# Fitting a minibinder to a charged surface of Stonin-2

The site considered here on human Stonin-2 (STON2) mixes acidic and basic side chains with a few aliphatic ones, spread mostly over strands and loops. Such a surface poses a chemical problem: burying nonpolar groups is favorable, but any polar group stripped of water needs a new partner.

Target sequence: EEEITVDVRDEFSGIVSKGDNQILQHHVLTRIHILSFLSGLAECRLGLNDILVKGNEIVLRQDIMPTTTTKWIKLHECRFHGCVDEDVFHNSRVILFNPLDACRFELMRFRTVFAEKTLPFTLRTATSVNGAEVEVQSWLRMSTGFSANRDPLTQVPCENVMIRYPVPSEWVKNFRRESVLGEKSLKAKVNRGASFGSTSVSGSEPVMRVTLGTAKYEHAFNSIVWRINRLPDKNSASGHPHCFFCHLELGSDREVPSRFANHVNVEFSMPTTSASKASVRSISVEDKTDVRKWVNYSAHYSYQVALGSIW

Starting binder, 81 residues: KTKTVKLKVEGMDGPSKEAFRDAFKILEALSKLPGVESVRVFIEDGTVYVIYDPSKTSPEEIIKAIEEAGFKAELVSVEEK

Structure prediction before any mutation:
């Protein structure tokens, strides 16, 4: 009948180490959106797992949402929609607001930190330059607890995984013609004889291979992009790597730039979970006790794997 | 330094539409009182815990605020946090 939906979206960004993908630095930005269908001038109260209310929280048993975590988080640099009473937040950490009816809007945003020690997978990348030959190889392994051996009903996947390998401007010519052929696995691209964009020295062409997903050059990113729809895959057993390989032969070693790439970009989404463990602990609406309440969580990750020197 | 007062609110003896409304009115009334840092209301039995700054308010003022919101409250105990 009457209802309110709270969407909690985390955006993880950061830099991780090349070998074991230890997090070197990161930020989490959390955005909370509201969509409500409430009669009258409804006044709503939202409570988060804000560490400043730990042990001092306002609690109504029927207002309490199902617990998704036992963790408490620090909220930094909070910014609010104009419908929020900021004085109430500063005094009590309760987000008091009158929502825009039937209109999805951003209620608030804040900065916080990643709640775990490890990311869902690691990406090890090796690059080599030997004369005019350039090779890039990557090994993607699911972290402990995220493999295909886990119960798929309880495991939150990484969706729409995109790994981007920036291509030096000097090498773009090796990929220009291929960009019009559409998306296929590396094996399919090899089978179709995609030799365009090769350097003239040897007549050789870029070779790309993957064991999962697809890889192709994408002009929108000026990168070779390895795309994987979902991880873990059925073959993502613990310790089993998914591989990417790229080989280029340049016209001469003078075409090798002073550096190939110092990072790889990784991007993916995880539904039904949060990166920070930001959680809605309570939702109430003034003078209404029969409001249907929905809370959705999602996280988007976008980070760099630091490669250091190519050589 | 803060103290915690435990109160008992009459007429709040289980979950109901009215009990949620009543608890919310108590929370709102107490959240406006200077010196109140935290309020817990347990609608199952009408127990209310308030963490407060004794230099700004007192259990007597907290009870008065609850009574002005339309509810009767008894002091149960006071503890230093």

All structures and outcomes below reflect computational predictions, not laboratory measurements. A script made each candidate by mutating the parent sequence, the best design up to that point. Mutations always refer to the binder, which at the start could not be placed reliably on the target.

## Candidate 1

With the parent sequence as the baseline, K6E, F24M and F42W left predicted affinity about level. These mutations reversed a charge on the first strand, made a side chain on the first helix more flexible, and enlarged a ring on the second strand. No dependable binding geometry emerged, and they were set aside.

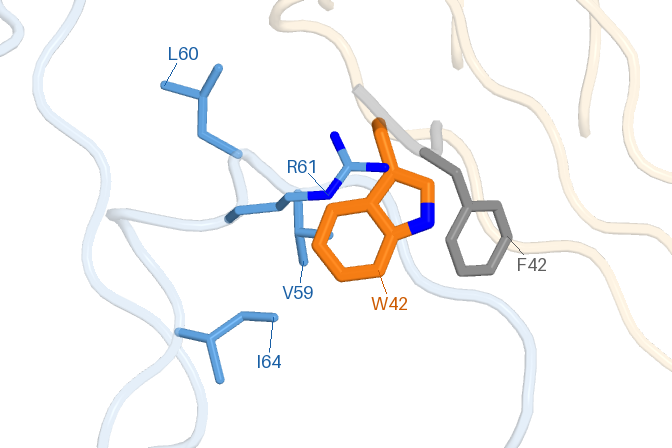
F42W, with the old side chain in gray, the new one in orange, and target V59, L60, R61 and I64 in blue. Throughout, dashed lines are the polar contacts of just the one model drawn; some don't hold up in repeat predictions, and the text doesn't count them.

## Candidate 2

Taken alone, the L27M variant was predicted to bind about as poorly as the parent sequence. Exchanging branched leucine for flexible methionine on the first helix left the binder's placement uncertain, so the starting design remained the parent.

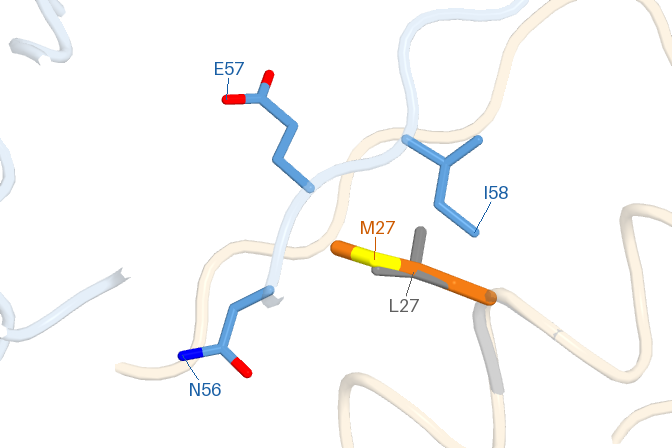
L27M near target N56, E57 and I58, with the old binder superimposed on the new pose.

## Candidate 3

In the variant carrying K6E, S16T and F20W, the modelled interaction was greatly strengthened. The binder now adopted a defined position, with W20 on its first helix resting against target R45 and I58. An indole ring can cover an aliphatic side chain while offering its face to arginine, which suits this mixed patch.

Binder E6 and T16 made no persistent target contact, so tryptophan was the likeliest contributor, although it was not tested alone. All three mutations were carried forward.

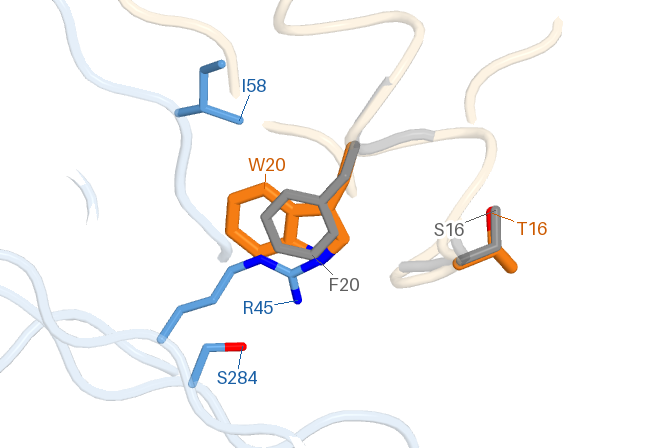
F20W and S16T with target R45, I58 and S284, the old binder overlaid on the new pose.

## Candidate 4

As a result of P15I, W20I and V41Y, predicted affinity fell sharply, and the binder lost its defined position. In the parent sequence, loop residue P15 lay against target L60. V41, on the second strand, touched target I58 and formed backbone hydrogen bonds with target E57 and V59.

Removing the indole, crowding the paired strands with tyrosine or loosening the proline loop could each have been responsible. The candidate was discarded.

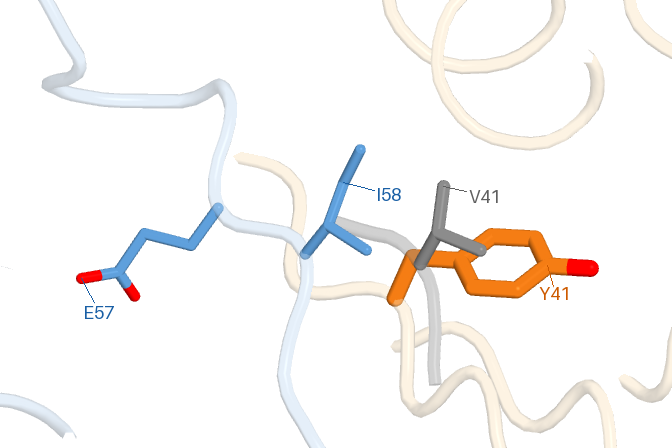
V41Y beside target E57 and I58.

## Candidate 5

Relative to the parent sequence, F24M, L27M and E37K slightly raised predicted affinity. Binder M27 kept leucine's contacts with target N56 and I58 and also reached E57, perhaps because an unbranched chain could follow the surface more closely. Binder M24 retained target I58 but gave up S92, while K37 grazed target K54 and N56.

A backbone hydrogen bond between binder V39 and target G55 was lost. The small gain could not be assigned to one mutation, and all three entered the parent sequence.

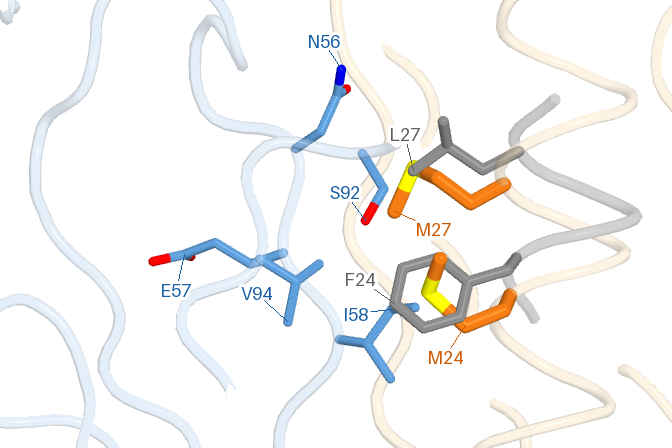
L27M and F24M with target N56, E57, I58, S92 and V94.

## Candidate 6

The D13S and G14L variant was expected to bind less tightly than the parent sequence. Neither loop position engaged the target steadily, before or after. However, binder P15 lost contact with target L60, and binder T47 lost its hydrogen bond to target R61. Glycine permits backbone angles that leucine disfavors, so a reshaped loop was one possible cause. The mutations were dropped.

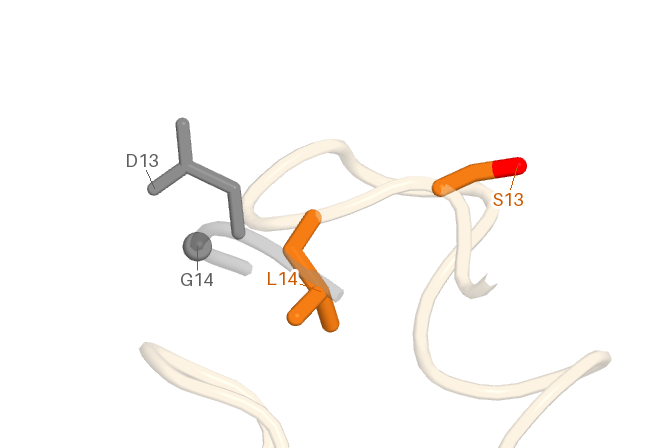
G14L and D13S, with the old binder overlaid on the new pose and no target residue near enough to draw.

## Candidate 7

In the variant with P15Y, K17R and S31Q, the predicted interaction was preserved at about the same strength. Binder K17 had simply rested against target E286, whereas R17 formed salt bridges with target E43 and E286. Binder Q31 brushed target N56.

Binder Y15 kept target L60 but lost proline's contacts with D287 and T289, and binder F42 and T47 parted from target I64 and R61, respectively. Gains and losses may have cancelled, and the parent sequence stood.

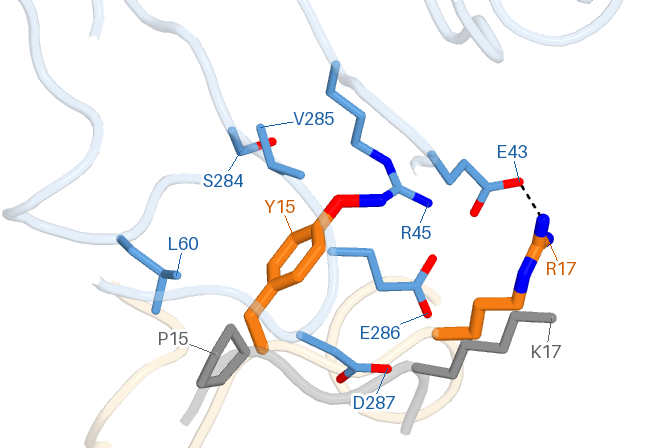
P15Y and K17R with target residues including E43, L60, E286 and D287.

## Candidate 8

After K17R, M24Y and S31Q, computed affinity held roughly steady. Binder R17 again bridged the target's acidic pair, and Q31 hydrogen-bonded to target N56. Binder Y24 kept methionine's contact with target I58, adding V94 and a hydrogen bond to R45.

Meanwhile, binder V41, F42 and T47 lost their respective contacts with target I58, I64 and R61, possibly offsetting these additions. The mutations were not retained.

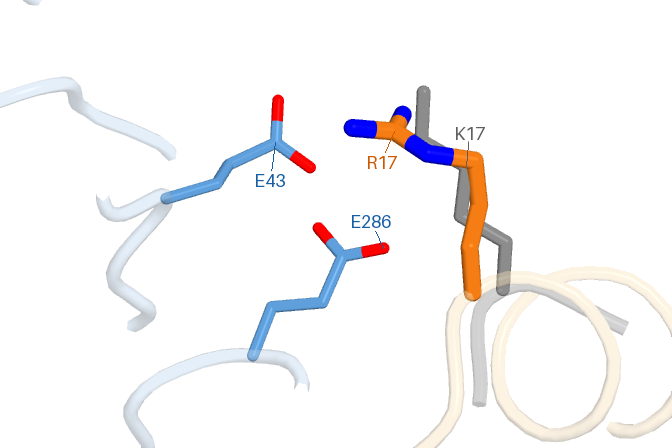
K17R beside target E43 and E286.

## Candidate 9

Against the parent sequence, M24R and K25E kept predicted affinity near baseline. Binder R24 only skimmed target I58, where methionine had nestled, and binder V41 also lost its contact with I58. Position 25 had no lasting target partner with either charge. Position 24 thus appeared tolerant of quite different side chains, and the parent was unchanged.

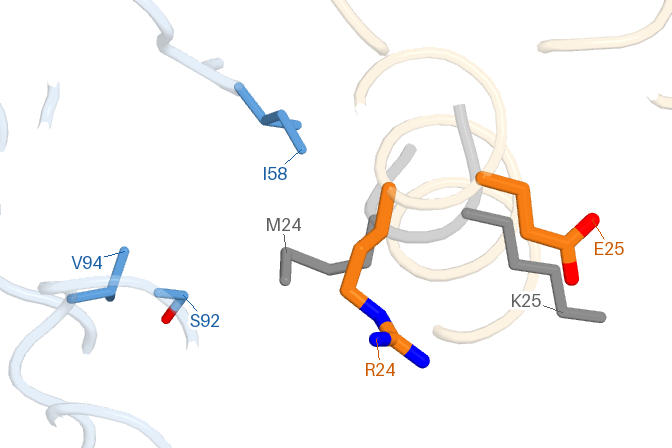
M24R and K25E with target I58, S92 and V94.

## Candidate 10

Taken together, K17R, S31Q and Y49W gave a variant expected to bind about as tightly as the parent sequence. The R17 salt bridges and the Q31 hydrogen bond to target N56 recurred, as did the losses at binder V41, F42 and T47. Neither aromatic residue at position 49, on the third strand, consistently met the target. Exposed polar contacts compete with water, which may have limited their value. The candidate was set aside.

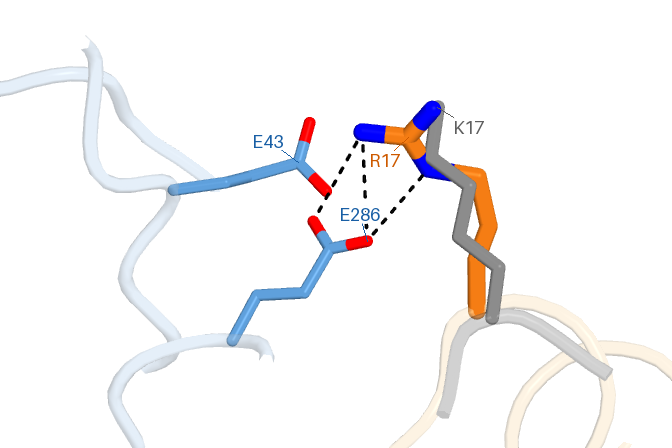
K17R with target glutamates E43 and E286.

## Candidate 11

In the variant combining K17R, E18R, R21E, S31Q and S38A, the modelled interaction was slightly strengthened. Binder R17 paired with target E43 and E286, Q31 lightly touched target N56, and A38 sat against target G55 as serine had. Helix positions 18 and 21 remained without stable target contacts.

Binder F42 again lost target I64, but this time the V41 and T47 contacts both survived. That may have mattered, since K17R and S31Q had brought no net gain in earlier combinations. All five mutations were carried forward.

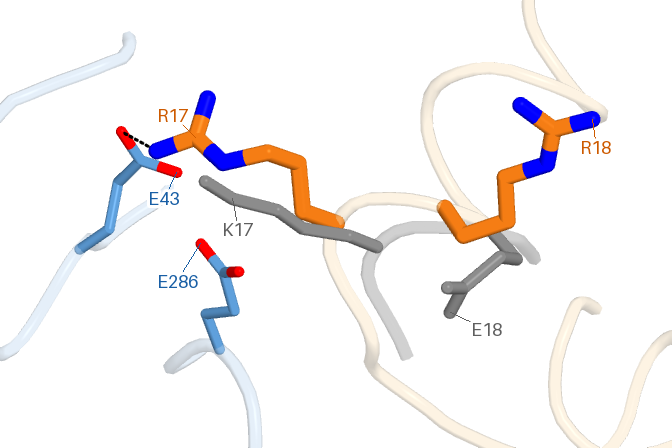
K17R and E18R with target E43 and E286.

## Candidate 12

As a result of M27T, predicted affinity decreased. Methionine had spanned target N56, E57 and I58, whereas threonine scarcely reached I58. Binder P15 also lost its packing against target D287 and T289, and new hydrogen bonds from binder Q31 and V39 did not compensate. Threonine was probably too short, and its β-branching suits helices poorly. M27 was kept.

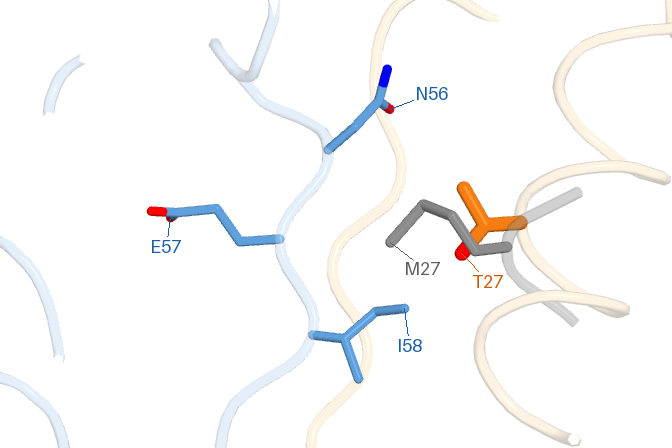
M27T beside target N56, E57 and I58.

## Candidate 13

Compared with the parent sequence, I43Y lowered predicted affinity. At this loop position, tyrosine kept isoleucine's backbone hydrogen bond to target V59 and its contact with L60, and added packing against I58 and V59.

Elsewhere, binder P15 lost target D287 and T289, and binder R17 approached the similarly charged target R45. The larger ring may have shifted the binder, gaining local contact at a cost to the wider interface. I43 was retained.

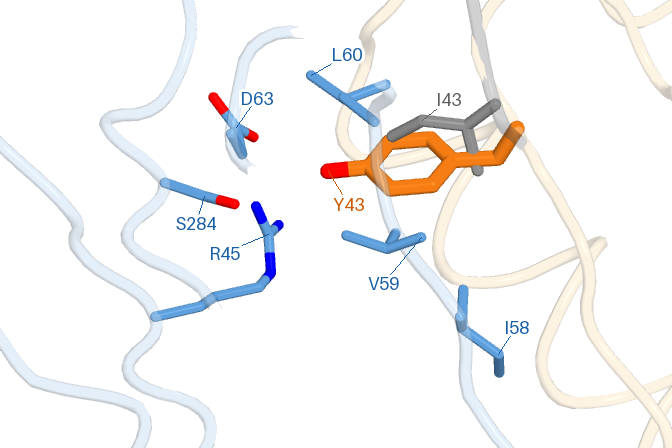
I43Y with target R45, I58, V59, L60, D63 and S284.

## Candidate 14

Taken alone, the M27Y variant was predicted to bind less tightly than the parent sequence. Tyrosine touched target N56 and I58 but not E57, and binder A23 lost its contact with I58. New contacts from binder W20 and Q31 did not make up the difference. Together with M27T, this suggested that position 27 needed both reach and flexibility. The mutation was dropped.

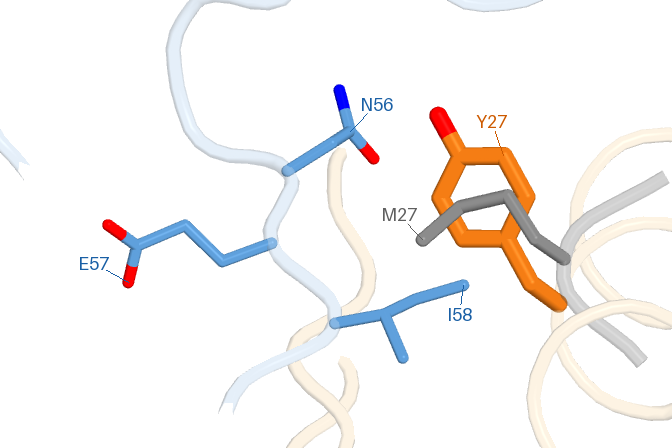
M27Y beside target N56, E57 and I58.

## What the target wants from a binder

Candidate 11 was the best design overall, with a confidently modelled interface and far better predicted binding than the start.

Final sequence: KTKTVELKVEGMDGPTRRAWEDAMKIMEALQKLPGVKAVRVFIEDGTVYVIYDPSKTSPEEIIKAIEEAGFKAELVSVEEK

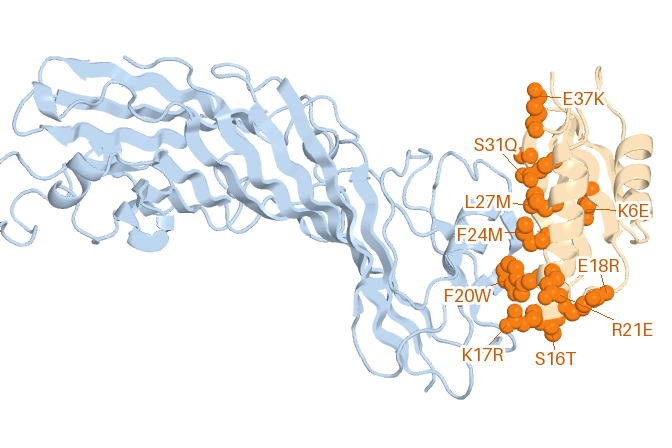
The final complex, with the target in pale blue, the binder in pale orange, and side chains that differ from the start as orange spheres.

The predictions favored a binder whose V39, V41 and I43 paired through the backbone with target E57 and V59, while its helix covered target I58 with W20, A23, M24 and M27. They favored flexible methionine at position 27, aliphatic isoleucine over tyrosine at 43 and, on less direct evidence, a large aromatic at 20. Position 24 was more forgiving.

Around this core, the favored design matched charges: binder R17 with target E43 and E286, binder R40 with target E57 (despite nearby target R281), and binder E44 and D45 with target R61. None of these pairs was tested in isolation. Binder P15 met target L60, D287 and T289, although tyrosine was tolerated there in one combination.

The predictions argued against short or bulky, rigid side chains at position 27, a large ring at 43, and replacing loop residues D13 and G14 together. They favored keeping the existing interface intact over adding contacts at its expense.